Biochemist: The target is a putative chitinase from the Bacteroidota/Chlorobiota group: MITKEILKSICPRTRLITVAQYVSSLNLFMANFEISTPLRIRHFIAQLAHESGSFQYVREIASGNAYEGRKDLGNVNAGDGVKFKGRGLIQITGRANYEKCSLALFGDRRLLDNPELLELPDNAVKSAAWFWQSHGLNALADKDDIRAITKRINGGYNGLVDRMAFYDIAKTSI

The starting design is a 79-residue minibinder: DEAERIYNLAYRGARYFSRGKGGNADKDDVAKELYSLLPPGVPVTKDQLAAALDALAKRFTDPQIQEVLAIVKKELDAI

Folding the sequences together gives this model.
């Protein structure tokens, strides 16, 4: 199990109250999605810390205009890029991914109607844990393969140095 | 506290650009420049971040890059 003190040590520039809001959800959903060994937990937390700006941000800073018309994201309706911009701790992006996430988390399409629900702490964590398991990231974590994990989350290696720094800190506490 | 807010803002900007799927070299270059302001233990000043944002806005004309640089600049001015 992780504590707010462990998260604070990994994310020293984030206020304790901000990281603390995720502790219960992280412990619950990491267990539910089999993120249950120190090696898996270190990798999961490191990637979330990078993706969320040290657990500070659950909505991307941009408008989402860059995602308009992106067929690979399923953004086939006008306004979809803005509506389904990145949200959650792992930044679920695009209509198609919002739909898959909604069905997995709730059994319905509520995230298509109300995408901001991904910004709530429980949903931000659950969507991240679901994404992690559904993309086979536990198996890559078992191989201690941060480069493969990064590529599967990001599609490339952007931010790898930052992700490795979070991972190195996580190894001291988890 | 002000130094921490400026650092976190620069970090948020750098992270946005570093999320680019590996096919956008301009976003990668922006991320590199912003990360260069963030060595551990070194405060980022308001002037340093503003100068970097201005330089990047002149160098990269992509509207999506311009949008995010403008958002970061607006938030910086509010600090």
């Amino acid at each position: 199990m992780i504590t707010k003190e462990i998260l604070k040590s990994i994310c020293p520039r984030t206020r304790l109250i901000t990281v603390a809001q995720y502790v219960s959800s992280l412990n619950l959903f990491m267990a539910n999605f089999e993120i249950s060994t120190p090696l898996r937990i270190r990798h999961f937390i490191a990637q979330l810390a990078h993706e969320s700006g040290s657990f500070q941000y659950v909505r991307e800073i941009a408008s989402g205009n860059a995602y308009e018309g992106r067929k690979d994201l399923g953004n086939v309706n006008a306004g979809d890029g803005v509506k389904f911009k990145g949200r959650g701790l792992i930044q679920i992006t695009g209509r198609a991914n919002y739909e898959k996430c909604s069905l997995a988390l709730f059994g319905d399409r509520r995230l298509l109607d109300n995408p901001e629900l991904l910004e709530l702490p429980d949903n931000a964590v659950k969507s991240a844990a679901w994404f992690w398991q559904s993309h086979g990231l536990n198996a890559l974590a078992d191989k201690d393969d941060i480069r493969a994990i990064t590529k599967r989350i990001n599609g490339g290696y952007n931010g790898l140095v930052d992700r490795m720094a979070f991972y190195d800190i996580a190894k001291t506490s988890i | 506290d002000e130094a921490e807010r400026i650092y976190n803002l620069a970090y948020r900007g750098a992270r946005y650009f570093s999320r680019g799927k590996g096919g956008n070299a301009d976003k990668d270059d922006v991320a590199k420049e912003l990360y260069s302001l963030l060595p551990p233990g070194v405060p980022v000043t308001k002037d340093q971040l503003a100068a970097a944002l201005d330089a990047l806005a002149k160098r990269f004309t992509d509207p999506q890059i311009q949008e995010v640089l403008a958002i970061v600049k607006k938030e910086l001015d509010a600090i």

Where do they meet?

Structural biologist: The binder's first helix lies along target His50, Glu51, Gly53, Tyr57 and Ile61. The following loop reaches target Gln91, helix 2 meets target Asn158, and helix 4 covers target Ala62, Ser63 and Ala66. All structures and binding changes here are computed, not measured.

Biochemist: Does R12N+K21R show enhanced predicted affinity over the start?

Structural biologist: No, comparable. In helix 1, binder Asn12 keeps arginine's contact with target Tyr57 but loses Ile61 and a hydrogen bond to the Arg59 backbone. In the loop, binder Arg21 gains one to the target's Gln91 backbone. The effects may cancel, and neither swap is kept.

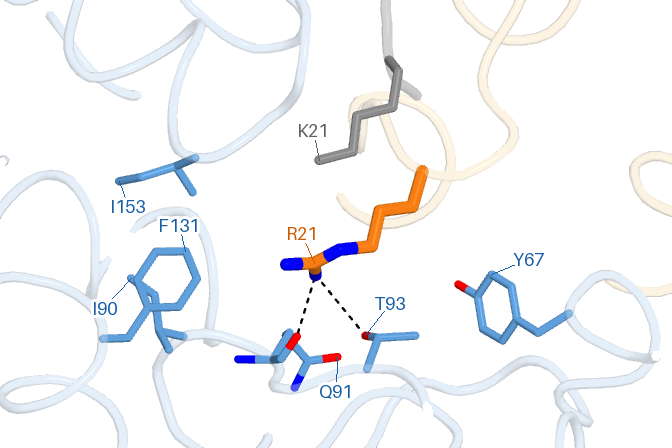
K21R near target Ile90 and Gln91, with the old binder overlaid on the new pose, the old side chain gray, the new orange and target residues blue. Each close-up shows one of several predicted models, with close polar atoms joined by dashes; the text goes by what most predictions agree on, which may be fewer bonds.

Biochemist: Would you estimate that Y11L improves, impairs or maintains binding?

Structural biologist: It is predicted to maintain it. Binder Tyr11, in helix 1, rests against target Gly53 and hydrogen-bonds to Asp162, while leucine finds no lasting partner. The contacts don't explain this tolerance. Tyrosine stays.

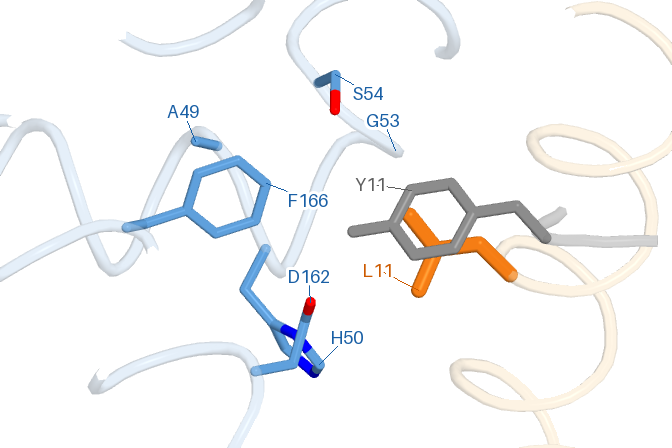
Y11L beside target Gly53, Asp162 and Phe166.

Biochemist: Does Y16I+D28T weaken predicted binding?

Structural biologist: Yes, it does, so both are dropped. Binder Tyr16 in helix 1 lies against target Ile61 and Ala62, and binder Asp28 in helix 2 hydrogen-bonds to target Asn158. The variant cannot be placed reliably, so its contacts are unknown, and neither swap can be singled out.

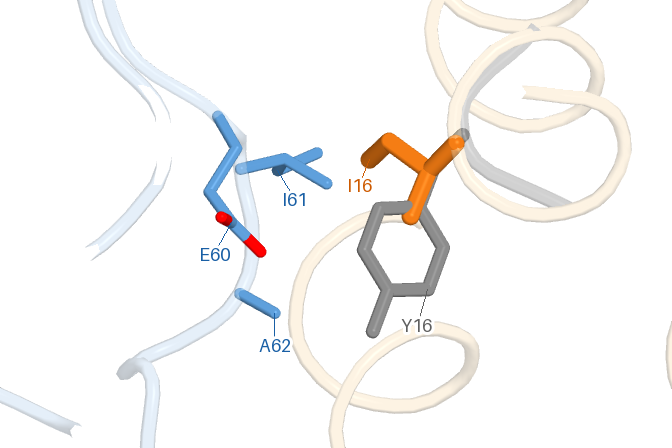
Y16I, laid onto the earlier design's pose, near target Glu60, Ile61 and Ala62.

Biochemist: Is R15Y expected to enhance affinity?

Structural biologist: Yes, predicted affinity rises, and this becomes the working design. Binder Arg15 in helix 1 contacts target His50 and Glu51, whereas tyrosine spreads across Glu51, Ser52, Gly53 and Tyr57. The binder's backbone gains hydrogen bonds to target Asn154 and Gly159, though binder Asp28 loses its bond to target Asn158. Replacing arginine may let the neighboring loop settle.

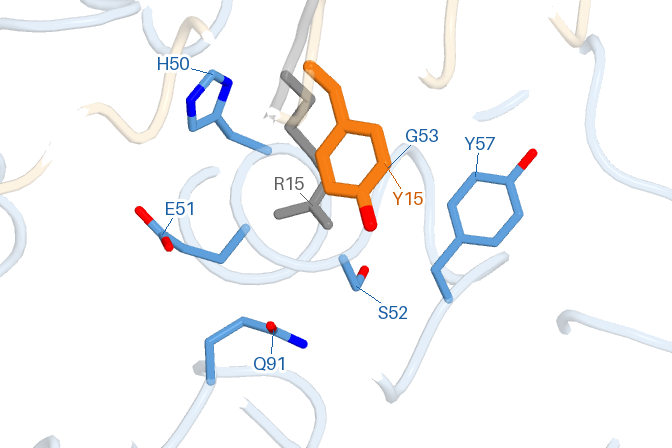
R15Y among target Glu51, Ser52, Gly53 and Tyr57.

Biochemist: What is your estimate for K21R alone?

Structural biologist: It improves modelled binding and is carried forward. Binder Lys21 only grazes target Asn154. Arginine rests against it, forms a salt bridge with target Glu51 and hydrogen-bonds to the Ile90 backbone, while binder Arg19 gives up its own bridge to that glutamate. The broad guanidinium group probably helps by engaging several partners at once.

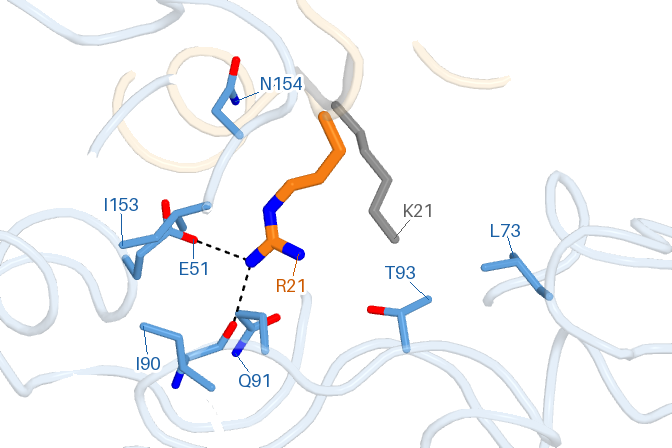
K21R with target Glu51, Ile90 and Asn154.

Biochemist: Does Y11N weaken binding in the model?

Structural biologist: Yes, it is predicted to, so tyrosine stays. Binder Tyr11 now contacts target Gly53 and hydrogen-bonds to Ser54, while asparagine merely brushes Gln56. Since leucine is tolerated in the starting design, hydrophobic bulk or helix stability may matter more than that bond.

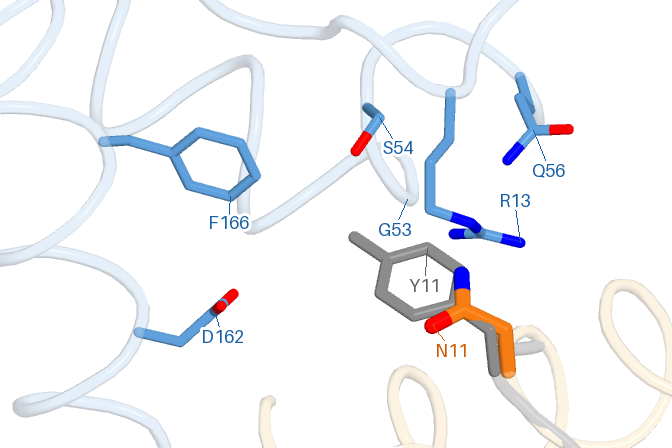
Y11N near target Gly53, Ser54 and Gln56.

Biochemist: Does F17S+E67W show higher predicted affinity than the working design?

Structural biologist: No, predicted affinity is greatly diminished, and the pair is discarded. Binder Phe17 in helix 1 hardly reaches target Asn158, but binder Glu67 in helix 4 hydrogen-bonds to both backbone and side chain of target Ser63. Tryptophan could disrupt that, or serine could loosen the binder's fold. With the variant's placement uncertain, both are guesses.

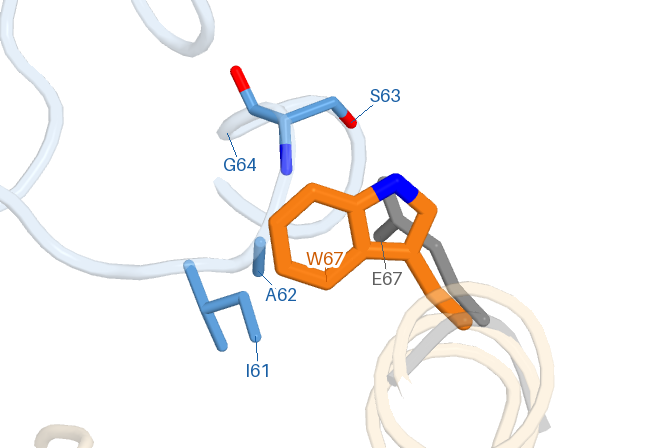
E67W, laid onto the earlier design's pose, near target Ala62 and Ser63.

Biochemist: Would Y15G improve, impair or maintain binding?

Structural biologist: Maintain it, by the prediction. Binder Gly15 loses the ring's contacts with target Glu51, Ser52, Gly53 and Tyr57, but new hydrogen bonds elsewhere, to target Asp162, Arg59 and Glu51, may compensate. So the R15Y gain could owe more to removing arginine than to adding a ring. The working design keeps tyrosine.

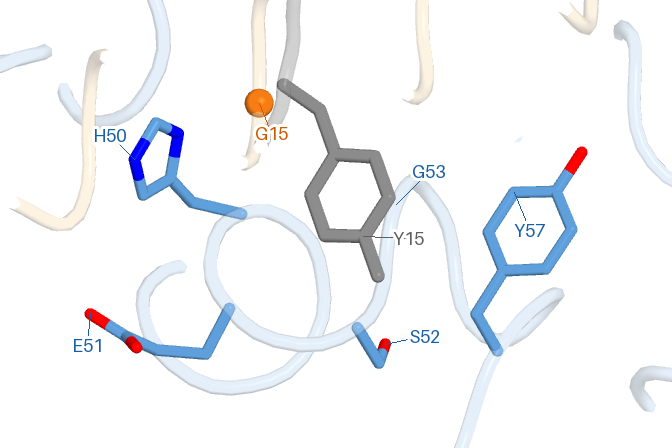
Y15G beside target Glu51, Ser52 and Tyr57.

Biochemist: Is Y16D+P40E expected to weaken binding?

Structural biologist: Yes, the predicted loss is large, and neither is kept. Binder Tyr16 now hydrogen-bonds to target Glu60 and covers Ile61 and Ala62. Aspartate bonds to the target's Ile61 backbone but loses Ala62 and brings negative charge close to Glu60. That short carboxylate may fit poorly, although binder loop position 40, without stable target contacts either way, could contribute indirectly.

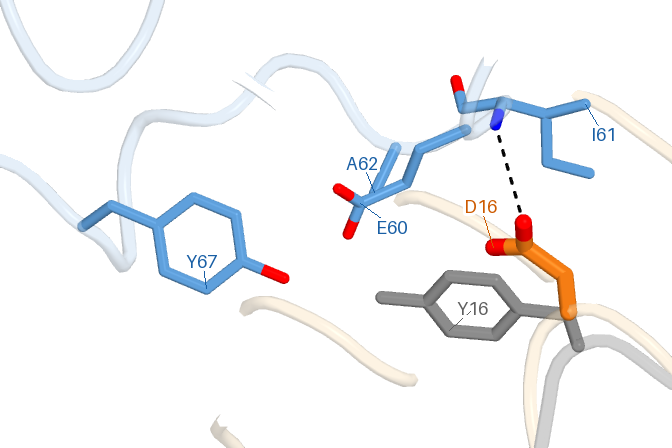
Y16D with target Glu60, Ile61 and Ala62.

Biochemist: Does R19Q enhance computed affinity?

Structural biologist: No, computed affinity falls sharply, so arginine stays. In the loop, binder Arg19 lies against target Glu51 and Gln91, hydrogen-bonding to Gln91 and, through its backbone, Asn154. Glutamine keeps the packing but trades those bonds for one to the target's Glu51 backbone. Neighboring bonds to target Asn158 and Gly159 also go, suggesting that arginine organizes the loop.

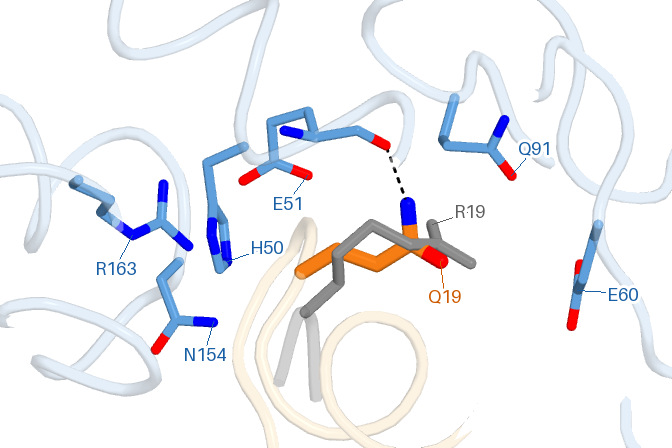
R19Q among target Glu51, Gln91 and Asn154.

Biochemist: And your estimate for R19Y?

Structural biologist: It greatly impairs predicted binding and is dropped. Binder Tyr19 still meets target Glu51, Gln91 and Asn154, although its Gln91 bond goes to the backbone. With both neutral replacements faring badly, I infer that positive charge matters near target Glu51 and Glu60.

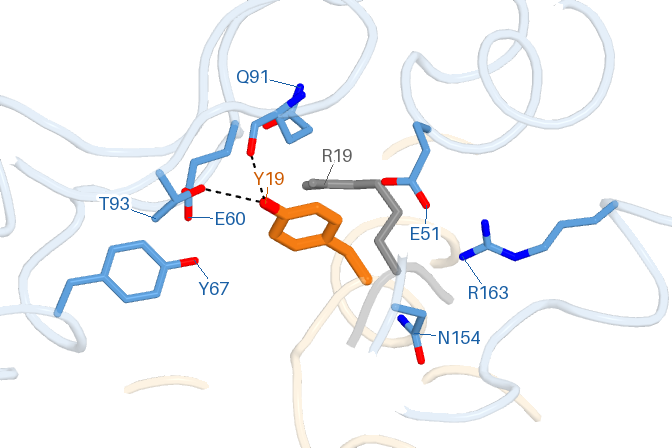
R19Y among target Glu51, Glu60 and Gln91.

Biochemist: Does P39M+Q64D weaken modelled binding?

Structural biologist: No, it is predicted to strengthen it, and both join the working design. Binder loop residue 39 has no persistent target contact before or after, and binder residue 64 in helix 4 touches target Ala66 either way. Binder Gly23 gains a backbone bond to target Asn154, while binder Tyr16 loses its bond to target Glu60. These contacts don't clearly explain the gain or assign it to either swap.

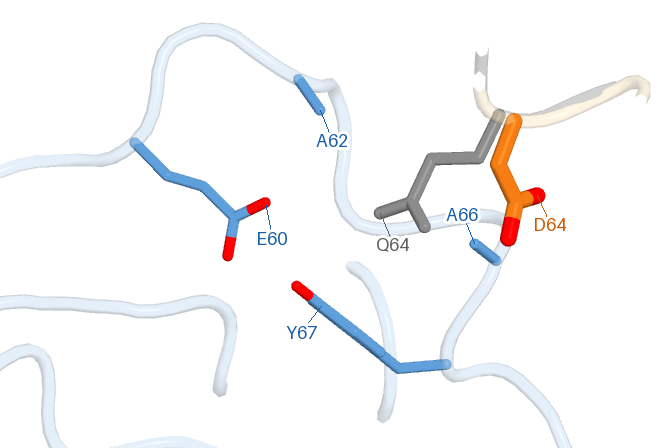
Q64D near target Glu60, Ala62 and Ala66.

Biochemist: Does Y11R show enhanced predicted affinity?

Structural biologist: No, it is much diminished in the model, so tyrosine remains. Binder Arg11 keeps the contacts with target Gly53 and Ser54, adding Phe166 and a salt bridge to Asp162. But the pose shifts, and binder Tyr15 leaves target Ser52 and Tyr57. The local gain seems to cost the wider fit.

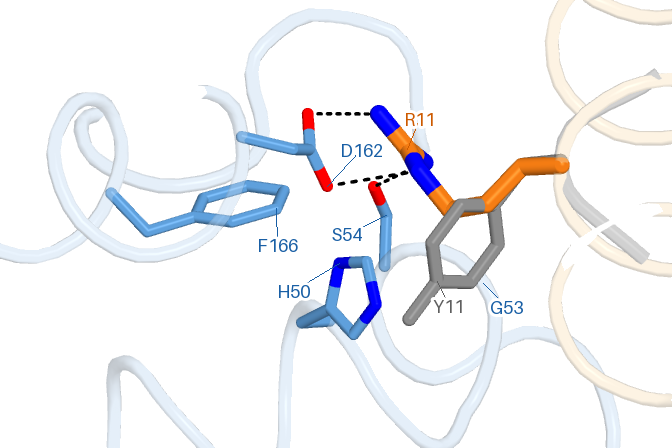
Y11R, with the old binder overlaid on the new pose, near target Ser54, Asp162 and Phe166.

Biochemist: Do you expect Y16E+R21K to improve, impair or maintain binding?

Structural biologist: The prediction is that it improves, and both are kept. Binder Glu16 retains tyrosine's contacts with target Glu60 and Ile61, loses Ala62 and adds a bond to the Ile61 backbone. Binder Lys21 gives up the bridge to target Glu51 and the Ile90 bond, while binder Arg12 regains the target's Arg59 backbone. Glutamate's length may accommodate the nearby negative charge better than aspartate's, but neither swap is isolated here.

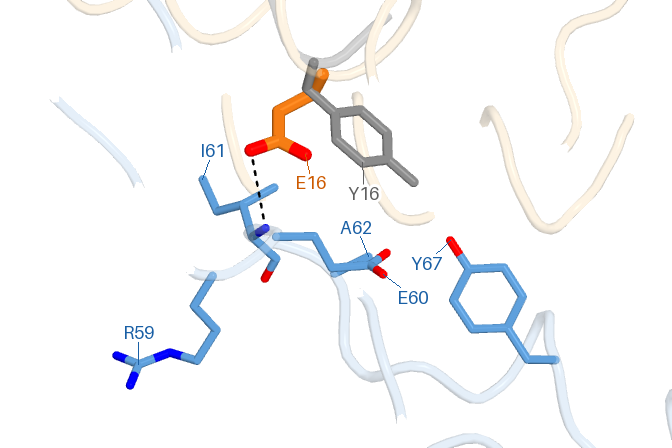
Y16E beside target Arg59, Glu60 and Ile61.

Biochemist: Does D28T alone weaken predicted binding?

Structural biologist: Yes, the computed drop is large, so aspartate stays. Binder Asp28 now rests against target Asn158 and hydrogen-bonds to the Gly159 backbone. Threonine bonds to target Asn158 instead, and binder Asn24 loses its backbone bond to that residue. The carboxylate probably holds this target loop in better register.

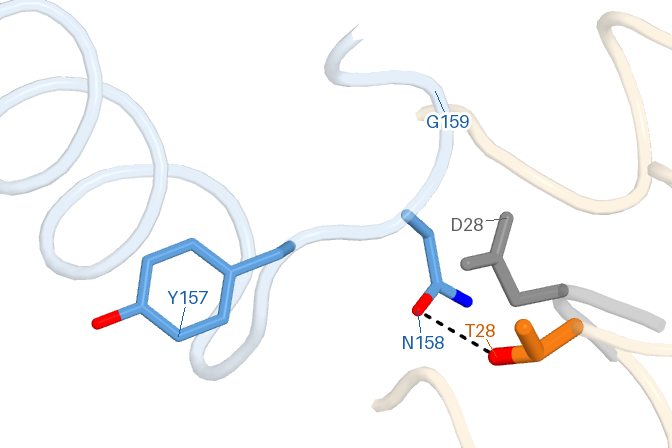
D28T with target Tyr157, Asn158 and Gly159.

Biochemist: Is predicted affinity enhanced with R12Y+D64E?

Structural biologist: No, it is predicted to be far lower, and neither is kept. Binder Tyr12 still contacts target Tyr57 and Ile61 but lacks arginine's bond to the Arg59 backbone. Binder Glu64 still touches target Ala66, but it and binder Glu16 now crowd target Glu60, which loses its salt bridge with binder Arg19. Repulsion is plausible, though either swap could be responsible.

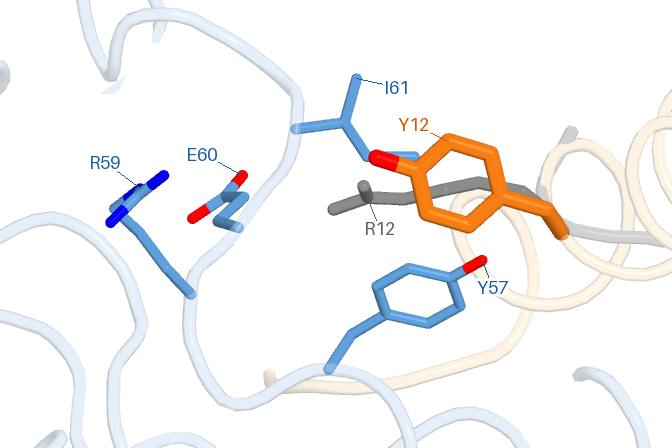
R12Y near target Tyr57, Arg59 and Ile61.

Biochemist: Which design comes out best overall?

Structural biologist: The one carrying R15Y+Y16E+P39M+Q64D, with binder position 21 back at lysine. Its predicted binding is far better than the start's, and its interface is modelled with confidence.

Its sequence is: DEAERIYNLAYRGAYEFSRGKGGNADKDDVAKELYSLLMPGVPVTKDQLAAALDALAKRFTDPDIQEVLAIVKKELDAI

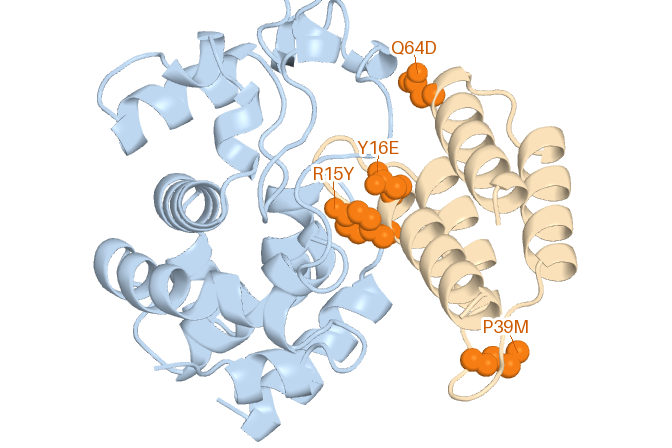
The whole final complex, with the target pale blue, the binder pale orange and side chains that differ from the start as orange spheres.

Biochemist: So what does this target want from a binder?

Structural biologist: The predictions favor arginine at binder position 19, beside target Glu60 and Gln91, and aspartate at binder position 28, against target Asn158 and Gly159. Single swaps support both. Between them, the binder's glycine-rich loop offers backbone hydrogen bonds to target Glu51, Asn154 and Asn158.

Along the binder's first helix, they favor tyrosine or leucine at 11 and tyrosine over arginine at 15, where glycine is also tolerated. Binder Arg12, Glu16, Asp64 and Glu67 line the target from Tyr57 to Ala66, mostly offering polar groups to its backbone, though their evidence comes from paired swaps. Arginine at binder position 21 helps in one setting, but the best design does without it.

On the binder, the predictions argue against glutamine or tyrosine at 19, threonine at 28, and asparagine or arginine at 11. More tentatively, they disfavor carboxylates placed so that they crowd target Glu60.